# Side-chain requirements of a minibinder for a bacterial glycosyltransferase

The starting design is a 64-residue minibinder that lays two helices against a mostly helical surface of a bacterial glycosyltransferase family 4 protein. All structures and outcomes here come from computed predictions of the interface, not from measurement.

Target sequence: MTAVLATHGLTPGYVLFVGTLEPRKNVPGLLRAYRLVRDRGVTEEPLVLVGGKGWLYQDVFEQTDRLGLREHVRFLHGVEDAALPALYNGAGVLVIPSFYEGFGLTALEAMACGTPVIAAQRASLPEVVGEAGLLVDPDDPQAIADAMARVLNDRVLHSAMRVSGLAQAARFTWEQTARTTLAVYRAVLGSA

Starting design: SEEDEKFRKVFKKALEVFKKAFEKMDPNDPEAQEYKKLVKDKMKSILKDDFGLEMTEEEKKVFQ

Here is the predicted structure of the unmutated complex.
């Protein structure tokens, strides 16, 4: 277990979200999906929300409480960029439930760490993720929950997504070739 | 097992993707070689830890 995980009281296998708590990121939809997954008994793993508080933070905190998830959701703010690779590496799955994304760097970063990705079928995410991850309707918490259950319960699918994600990240990064792109991959892969 | 065979098919497909991606890299670039090694080590660990399998010598050559 890396020092970063220990610092936050985490063991590998958690569900991960990375990003500032803004409406476009659809954290409320993820919380509903996570409630469904726990109701099904799929996982005892926490949901870890990494990123800045943003202006939606209070609403997310209150919804977590209303859904009875307070003891199962971990909020990590102020996490240094250098610590992100360890958090990706420790995750059982990264979920990007966003209504809107720019390039989708978190998907690429997670895949480069060998972390399975569930991503909204929006914006650039289908192109970035390709066939290496599961694409879901972000307006459908049930679909998000179903995808999480598949990834967390199916060991072969989980391992396949890790391997396919590593390969997908390699294709995409080198097609764009830049020292900056390689530096990002080195930082992400080197912190395991 | 059927699960091992299913995974091995995905693993082989991923190796073909790596082979094509690595062909675009400068073979004399030390950073490219470091990246290949890091990916190789991760792929090897997934095979061993999750399935108790080892990379074949042919599979290892993808990362040369």
């Amino acid at each position: 277990m890396t020092a970063v995980l220990a610092t936050h009281g985490l063991t590998p296998g958690y569900v991960l979200f990375v990003g500032t708590l803004e409406p476009r990121k659809n954290v409320p939809g993820l919380l509903r999906a996570y409630r469904l997954v726990r109701d099904r008994g799929v996982t005892e793993e926490p949901l870890v929300l990494v990123g800045g508080k943003g202006w939606l933070y209070q609403d997310v905190f209150e919804q977590t409480d209303r859904l009875g998830l307070r003891e199962h959701v971990r909020f990590l703010h102020g996490v240094e960029d250098a610590a992100l690779p360890a958090l990706y590496n420790g995750a059982g799955v990264l979920v990007i439930p966003s209504f809107y994304e720019g390039f989708g760097l978190t998907a690429l970063e997670a895949m480069a760490c060998g972390t399975p990705v569930i991503a909204a079928q929006r914006a650039s995410l289908p192109e970035v993720v390709g066939e290496a991850g599961l694409l879901v309707d972000p307006d459908d918490p049930q679909a998000i929950a179903d995808a999480m259950a598949r990834v967390l319960n199916d060991r072969v699918l989980h391992s396949a997504m890790r391997v396919s994600g590593l390969a997908q990240a390699a294709r995409f990064t080198w097609e764009q070739t830049a020292r900056t792109t390689l530096a990002v991959y080195r930082a992400v892969l080197g912190s395991a | 097992s059927e699960e091992d065979e299913k995974f091995r098919k995905v693993f082989k497909k991923a190796l073909e993707v790596f082979k094509k991606a690595f062909e675009k890299m400068d073979p004399n670039d030390p950073e490219a070689q470091e990246y290949k090694k890091l990916v190789k080590d991760k792929m090897k660990s997934i095979l061993k830890d999750d399935f108790g399998l080892e990379m074949t010598e042919e599979e290892k050559k993808v990362f040369q």

The binder's first helix follows the target from Val156 to Arg171, setting Phe7, Phe11 and Phe18 against largely small, nonpolar side chains. Its second helix runs back alongside, from the target's Trp174 to Arg155. Throughout, residues numbered up to 64 are the binder's, and higher numbers are the target's.

## 1. Position 35

The first mutant has valine in place of Tyr35, whose ring rests on the target's Ala170 and Trp174. It scores far below the starting design. No reliable binding arrangement emerges, perhaps because valine is too short to reach these residues and is less suited to a helix.

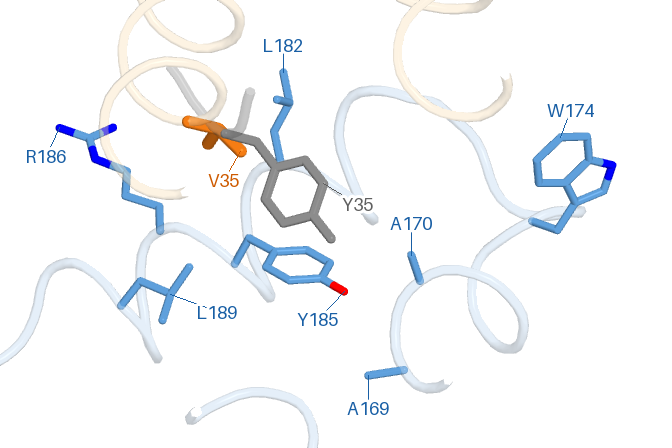
Valine (orange) in place of Tyr35 (gray), with target residues including Ala170 and Trp174 in blue. These views use one predicted model apiece and draw its polar contacts as dashes; the text follows the consensus of the predictions, so the two can differ.

## 2. Position 18

Histidine in place of Phe18 alters a ring that covers the target's Leu166, Ala167 and Ala170. The substitution is computed to be strongly unfavorable. The binder cannot be placed with confidence, and a likely cause is that this nonpolar patch offers histidine's nitrogens few hydrogen-bonding partners.

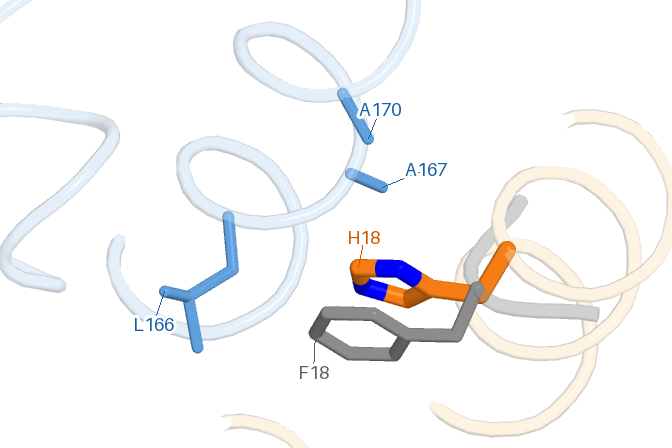
Histidine in place of Phe18, beside target Leu166, Ala167 and Ala170.

## 3. Position 46

With leucine in place of Ile46, a second-helix side chain touching Arg162 and Val163 changes only its branching. This mutant is a much poorer predicted binder. Leucine meets the same two residues, so the contacts do not explain the loss, though shape may matter.

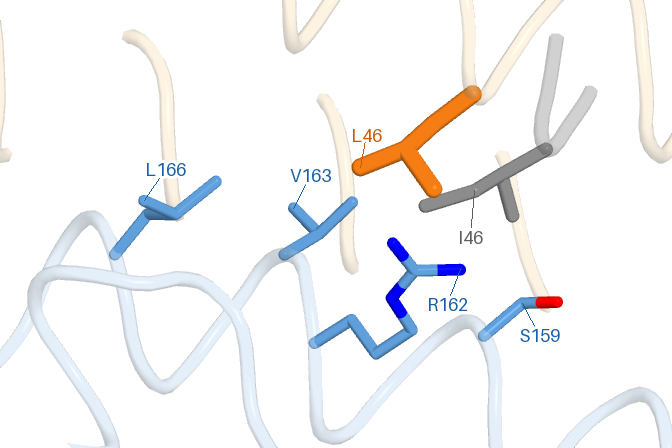
Leucine in place of Ile46, near target Arg162 and Val163.

## 4. Position 7

Tyrosine in place of Phe7 adds a hydroxyl to the ring lying over Ser159, Ala160 and Val163. The mutant falls far below the current lead, still the starting design. Its position on the target is uncertain; the hydroxyl may be costly to accommodate against this shallow surface.

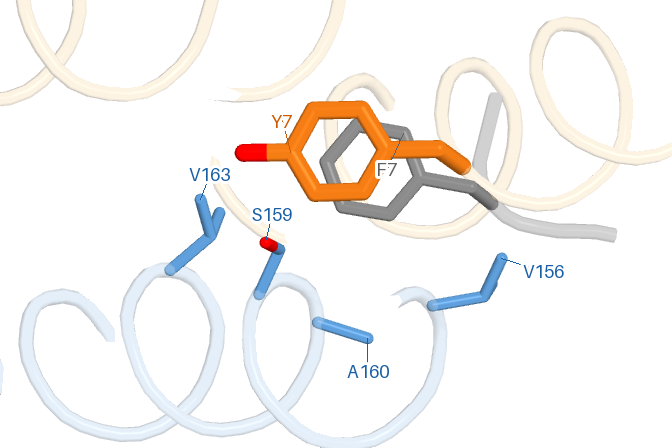
Tyrosine in place of Phe7, with target Ser159, Ala160 and Val163.

## 5. Position 11

This mutant carries serine in place of Phe11, a first-helix neighbor of the target's Val163. The change is computed to be highly unfavorable. No dependable complex is predicted, plausibly because small, polar serine removes nonpolar bulk that supports the interface or the binder's own fold.

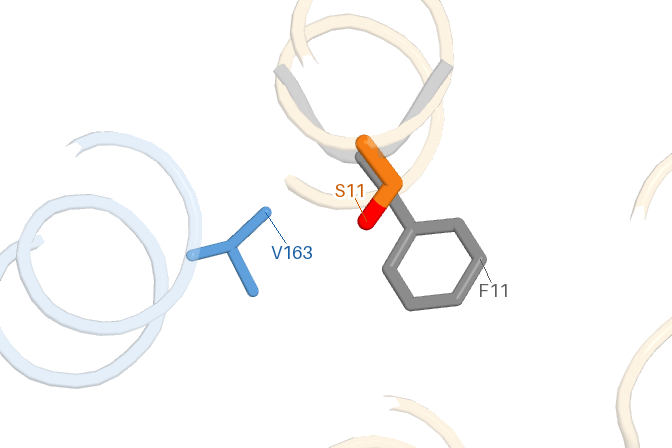
Serine in place of Phe11, beside target Val163.

## 6. Position 10

Alanine in place of Val10 shortens a side chain touching the target's Ala160. The mutant scores about level with the current lead and is not retained. Alanine still reaches Ala160, suggesting that valine's extra carbons contribute little.

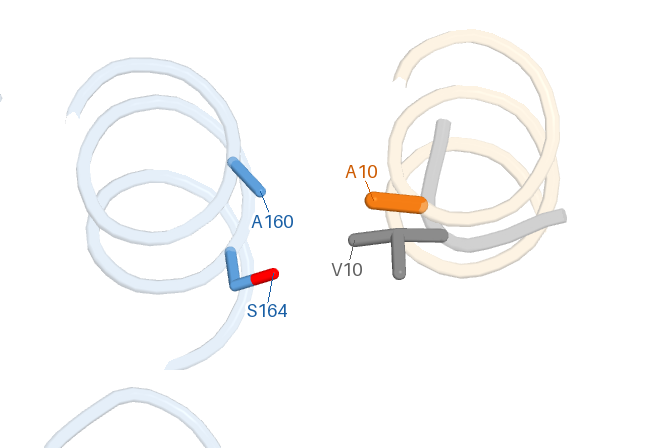
Alanine in place of Val10, near target Ala160 and Ser164.

## 7. Position 10

Phenylalanine in place of Val10 brings a large ring to the same contact with Ala160. This mutant is a better predicted binder and becomes the current lead. Phe10 keeps that partner, while the binder's Glu31 gains a contact with Trp174. The ring may cover the small alanine more fully, although the contacts alone do not establish this.

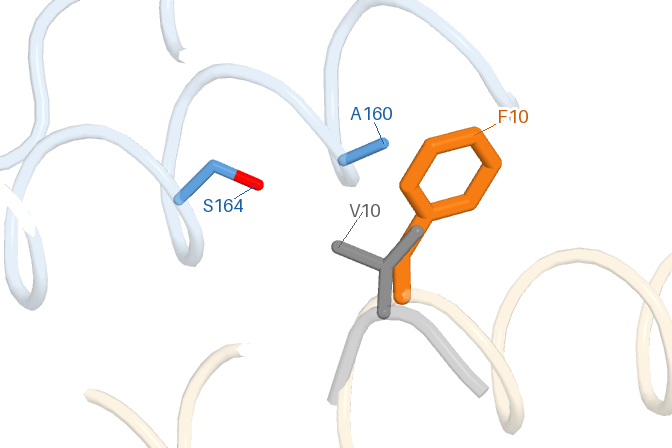
Phenylalanine in place of Val10, near target Ala160 and Ser164.

## 8. Position 38

Next comes tyrosine in place of Leu38, which in the current lead lies against Leu182 and Tyr185. The substitution is computed to be favorable and is carried forward with Phe10. Tyr38 still touches Tyr185 and forms a hydrogen bond to the backbone of Ala112. The gain probably comes from combining a nonpolar ring with a hydroxyl that finds a partner.

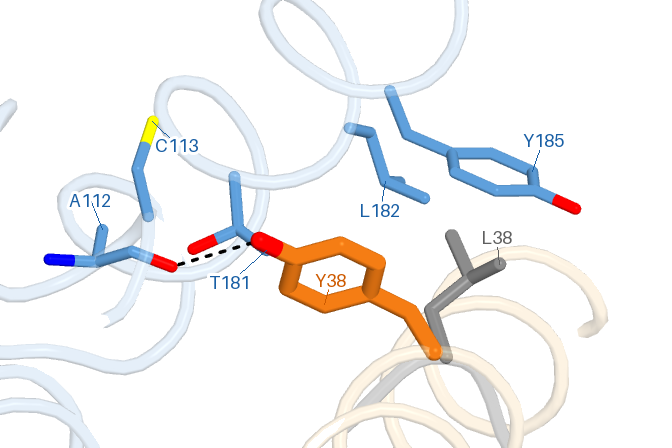
Tyrosine in place of Leu38, with target Ala112, Leu182 and Tyr185.

## 9. Positions 50 and 51

This mutant combines glutamate in place of Asp50 with aspartate in place of Phe51. Asp50 makes a salt bridge to Arg162, a hydrogen bond to Ser159 and a backbone hydrogen bond to Arg155; Phe51 rests on Arg155, Val156 and Ser159. The pair scores far below the current lead.

Glu50 keeps the bond to Ser159 but pairs with Arg155 instead of Arg162. Asp51 makes no lasting contact, and the binder's Ala21 leaves Ala170. Either the lost ring or the redirected salt bridge could be responsible.

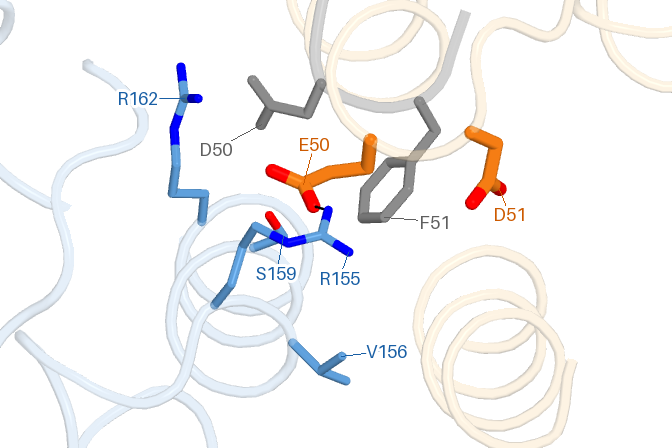
Glutamate in place of Asp50 and aspartate in place of Phe51, with target Arg155, Val156, Ser159 and Arg162.

## 10. Positions 7 and 31

Tyrosine in place of Phe7, over Ser159, Ala160 and Val163, is now joined by leucine in place of Glu31, which touches Leu182. The result is a far poorer predicted binder. Tyr7 retains all three partners, Leu31 shifts to Trp174 and Ala178, and Asp50 settles against Ser159. These contacts show no obvious defect, but mutant 4 makes the tyrosine the likelier cause.

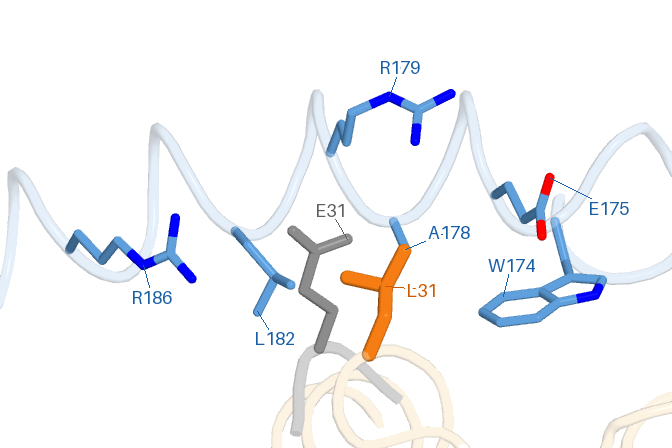
Leucine in place of Glu31, near target Trp174, Ala178 and Leu182.

## 11. Positions 39 and 40

Leucine stands in place of both Val39 and Lys40, second-helix residues with no persistent target contact. The mutant scores above the current lead and succeeds it. Leu39 reaches Leu166, and the binder's Phe11 regains its contact with Val163, while Leu40 stays off the target. Longer nonpolar reach at position 39 is a plausible explanation, but neither substitution is tested alone.

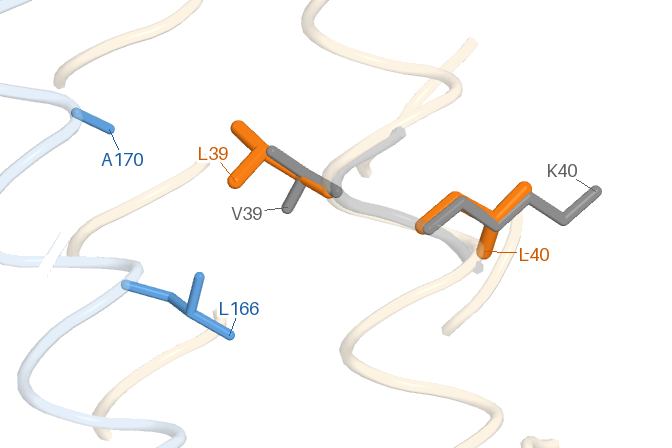
Leucines in place of Val39 and Lys40, with target Leu166 and Ala170.

## 12. Positions 26 and 51

Serine in place of Asp26, a loop residue without a stable target partner, accompanies glutamate in place of Phe51, which covers Arg155, Val156 and Ser159. Together they are computed to be strongly unfavorable.

Glu51 forms a salt bridge with Arg155 and a hydrogen bond to Ser159, but misses Val156. Asp50 loses its own bond to Ser159, Phe11 leaves Val163, and Ser26 remains unengaged. The new polar contacts seem not to replace the ring, although the loop change may contribute.

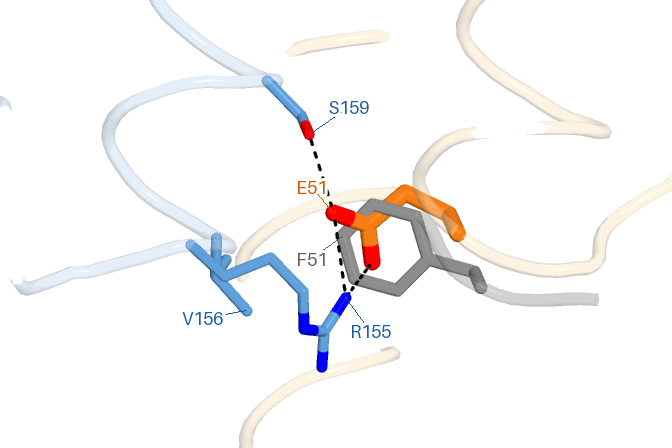
Glutamate in place of Phe51, beside target Arg155, Val156 and Ser159.

## 13. Positions 13 and 14

The first helix receives serine in place of Lys13 and asparagine in place of Ala14. Of the original pair, only alanine consistently touches the target, at Val163. This mutant scores far below the current lead. Asn14 keeps that contact and Phe10 also reaches Val163, so the contacts leave the loss unexplained. A polar amide may suit valine poorly, and both substitutions may weaken the helix.

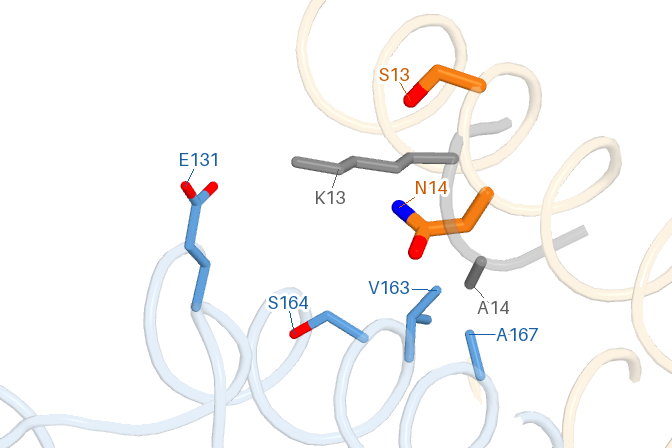
Serine in place of Lys13 and asparagine in place of Ala14, near target Val163, Ser164 and Ala167.

## 14. Position 34

Glutamine in place of Glu34 neutralizes a residue with no regular target contact in the current lead. Predicted binding is essentially unchanged, and Glu34 stays. Gln34 touches Leu189, while Tyr35 gains Tyr185 and Tyr38 gains Val188; additional contacts evidently need not improve a design.

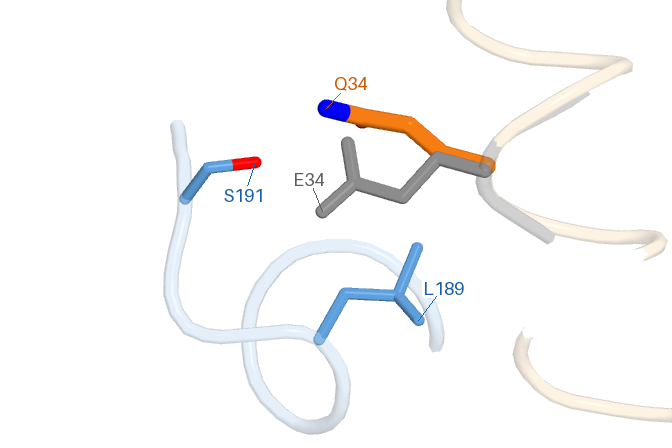
Glutamine in place of Glu34, near target Leu189 and Ser191.

## 15. Positions 14 and 50

Methionine in place of Ala14, beside Val163, is paired with alanine in place of Asp50, the partner of Arg155, Ser159 and Arg162. The mutant is a much poorer predicted binder.

Ala50 preserves only the backbone bond to Arg155. Met14 touches Val163 and Ser164, Phe10 gains Val163 as Phe7 loses it, and Ile46 reaches Ser159. Crowding around Val163, removal of the carboxylate, or both could account for the decline.

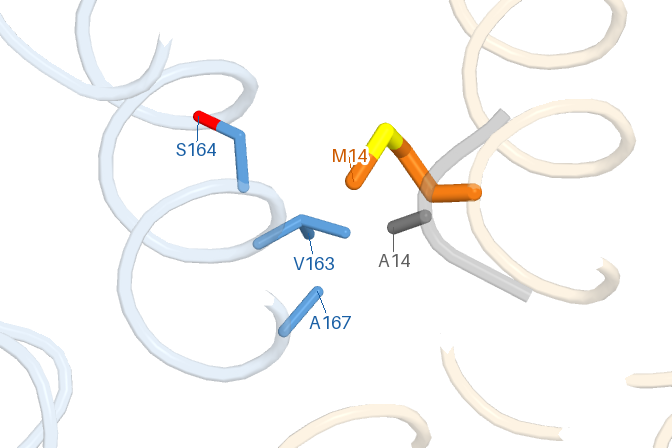
Methionine in place of Ala14, with target Val163, Ser164 and Ala167.

## 16. Position 4

Threonine in place of Asp4 changes an early first-helix residue that has no settled target partner. The substitution is computed to be neutral and is not kept. Thr4 is likewise unengaged, which may explain the tolerance, although Phe51 loses contact with Val156.

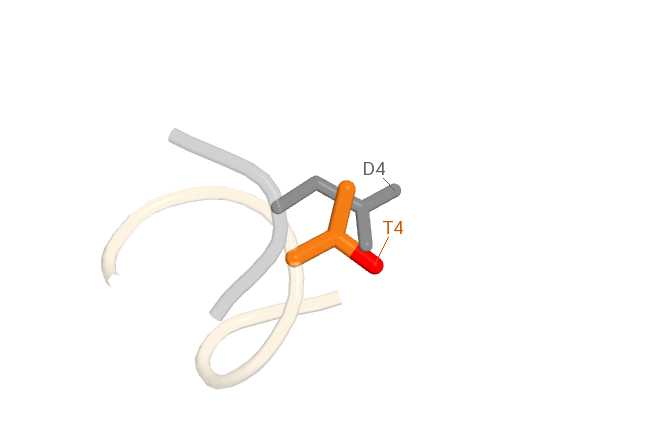
Threonine in place of Asp4, with no target residue near enough to be shown.

## 17. Position 7

Tyrosine in place of Phe7 is now made alone in the current lead, where the ring still covers Ser159, Ala160 and Val163. It scores far below that lead. Tyr7 keeps the first two partners but loses Val163, and Asp50 comes to rest against Ser159. Since mutant 10 retains Val163 and also fares badly, an ill-accommodated hydroxyl is a more consistent explanation than that lost contact.

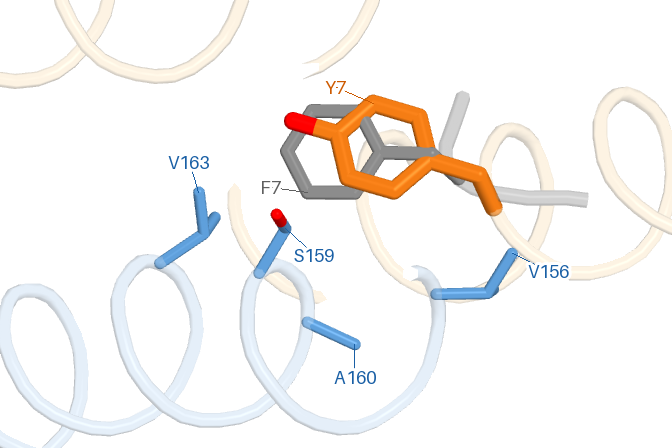
Tyrosine in place of Phe7, beside target Val156, Ser159, Ala160 and Val163.

## The resulting design

The best design is mutant 11, a far better predicted binder than the starting design, with a confidently modelled interface. It carries phenylalanine in place of Val10, tyrosine in place of Leu38, and leucines in place of Val39 and Lys40.

Final sequence: SEEDEKFRKFFKKALEVFKKAFEKMDPNDPEAQEYKKYLLDKMKSILKDDFGLEMTEEEKKVFQ

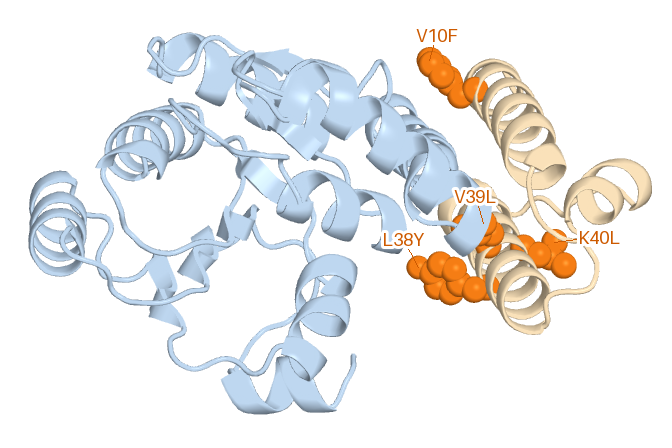
The final complex, with the target pale blue, the binder pale orange and the substituted side chains as orange spheres.

## What the target wants from a binder

The predictions favor large nonpolar side chains over the target surface from Val156 to Trp174: phenylalanines at binder positions 7, 11 and 18, tyrosine at 35 and isoleucine at 46. They also prefer phenylalanine at 10 and a tyrosine at 38 that bonds to the target's backbone. Paired substitutions support, less directly, a small alanine at 14, leucines at 39 and 40, aspartate at 50 facing Ser159 and Arg162, and phenylalanine at 51.

They disfavor smaller or more polar replacements for the starting design's interface rings, even when a new salt bridge forms. Seemingly conservative changes, tyrosine at 7 and leucine at 46, are also computed to be costly, whereas positions 4 and 34 tolerate the substitutions tried.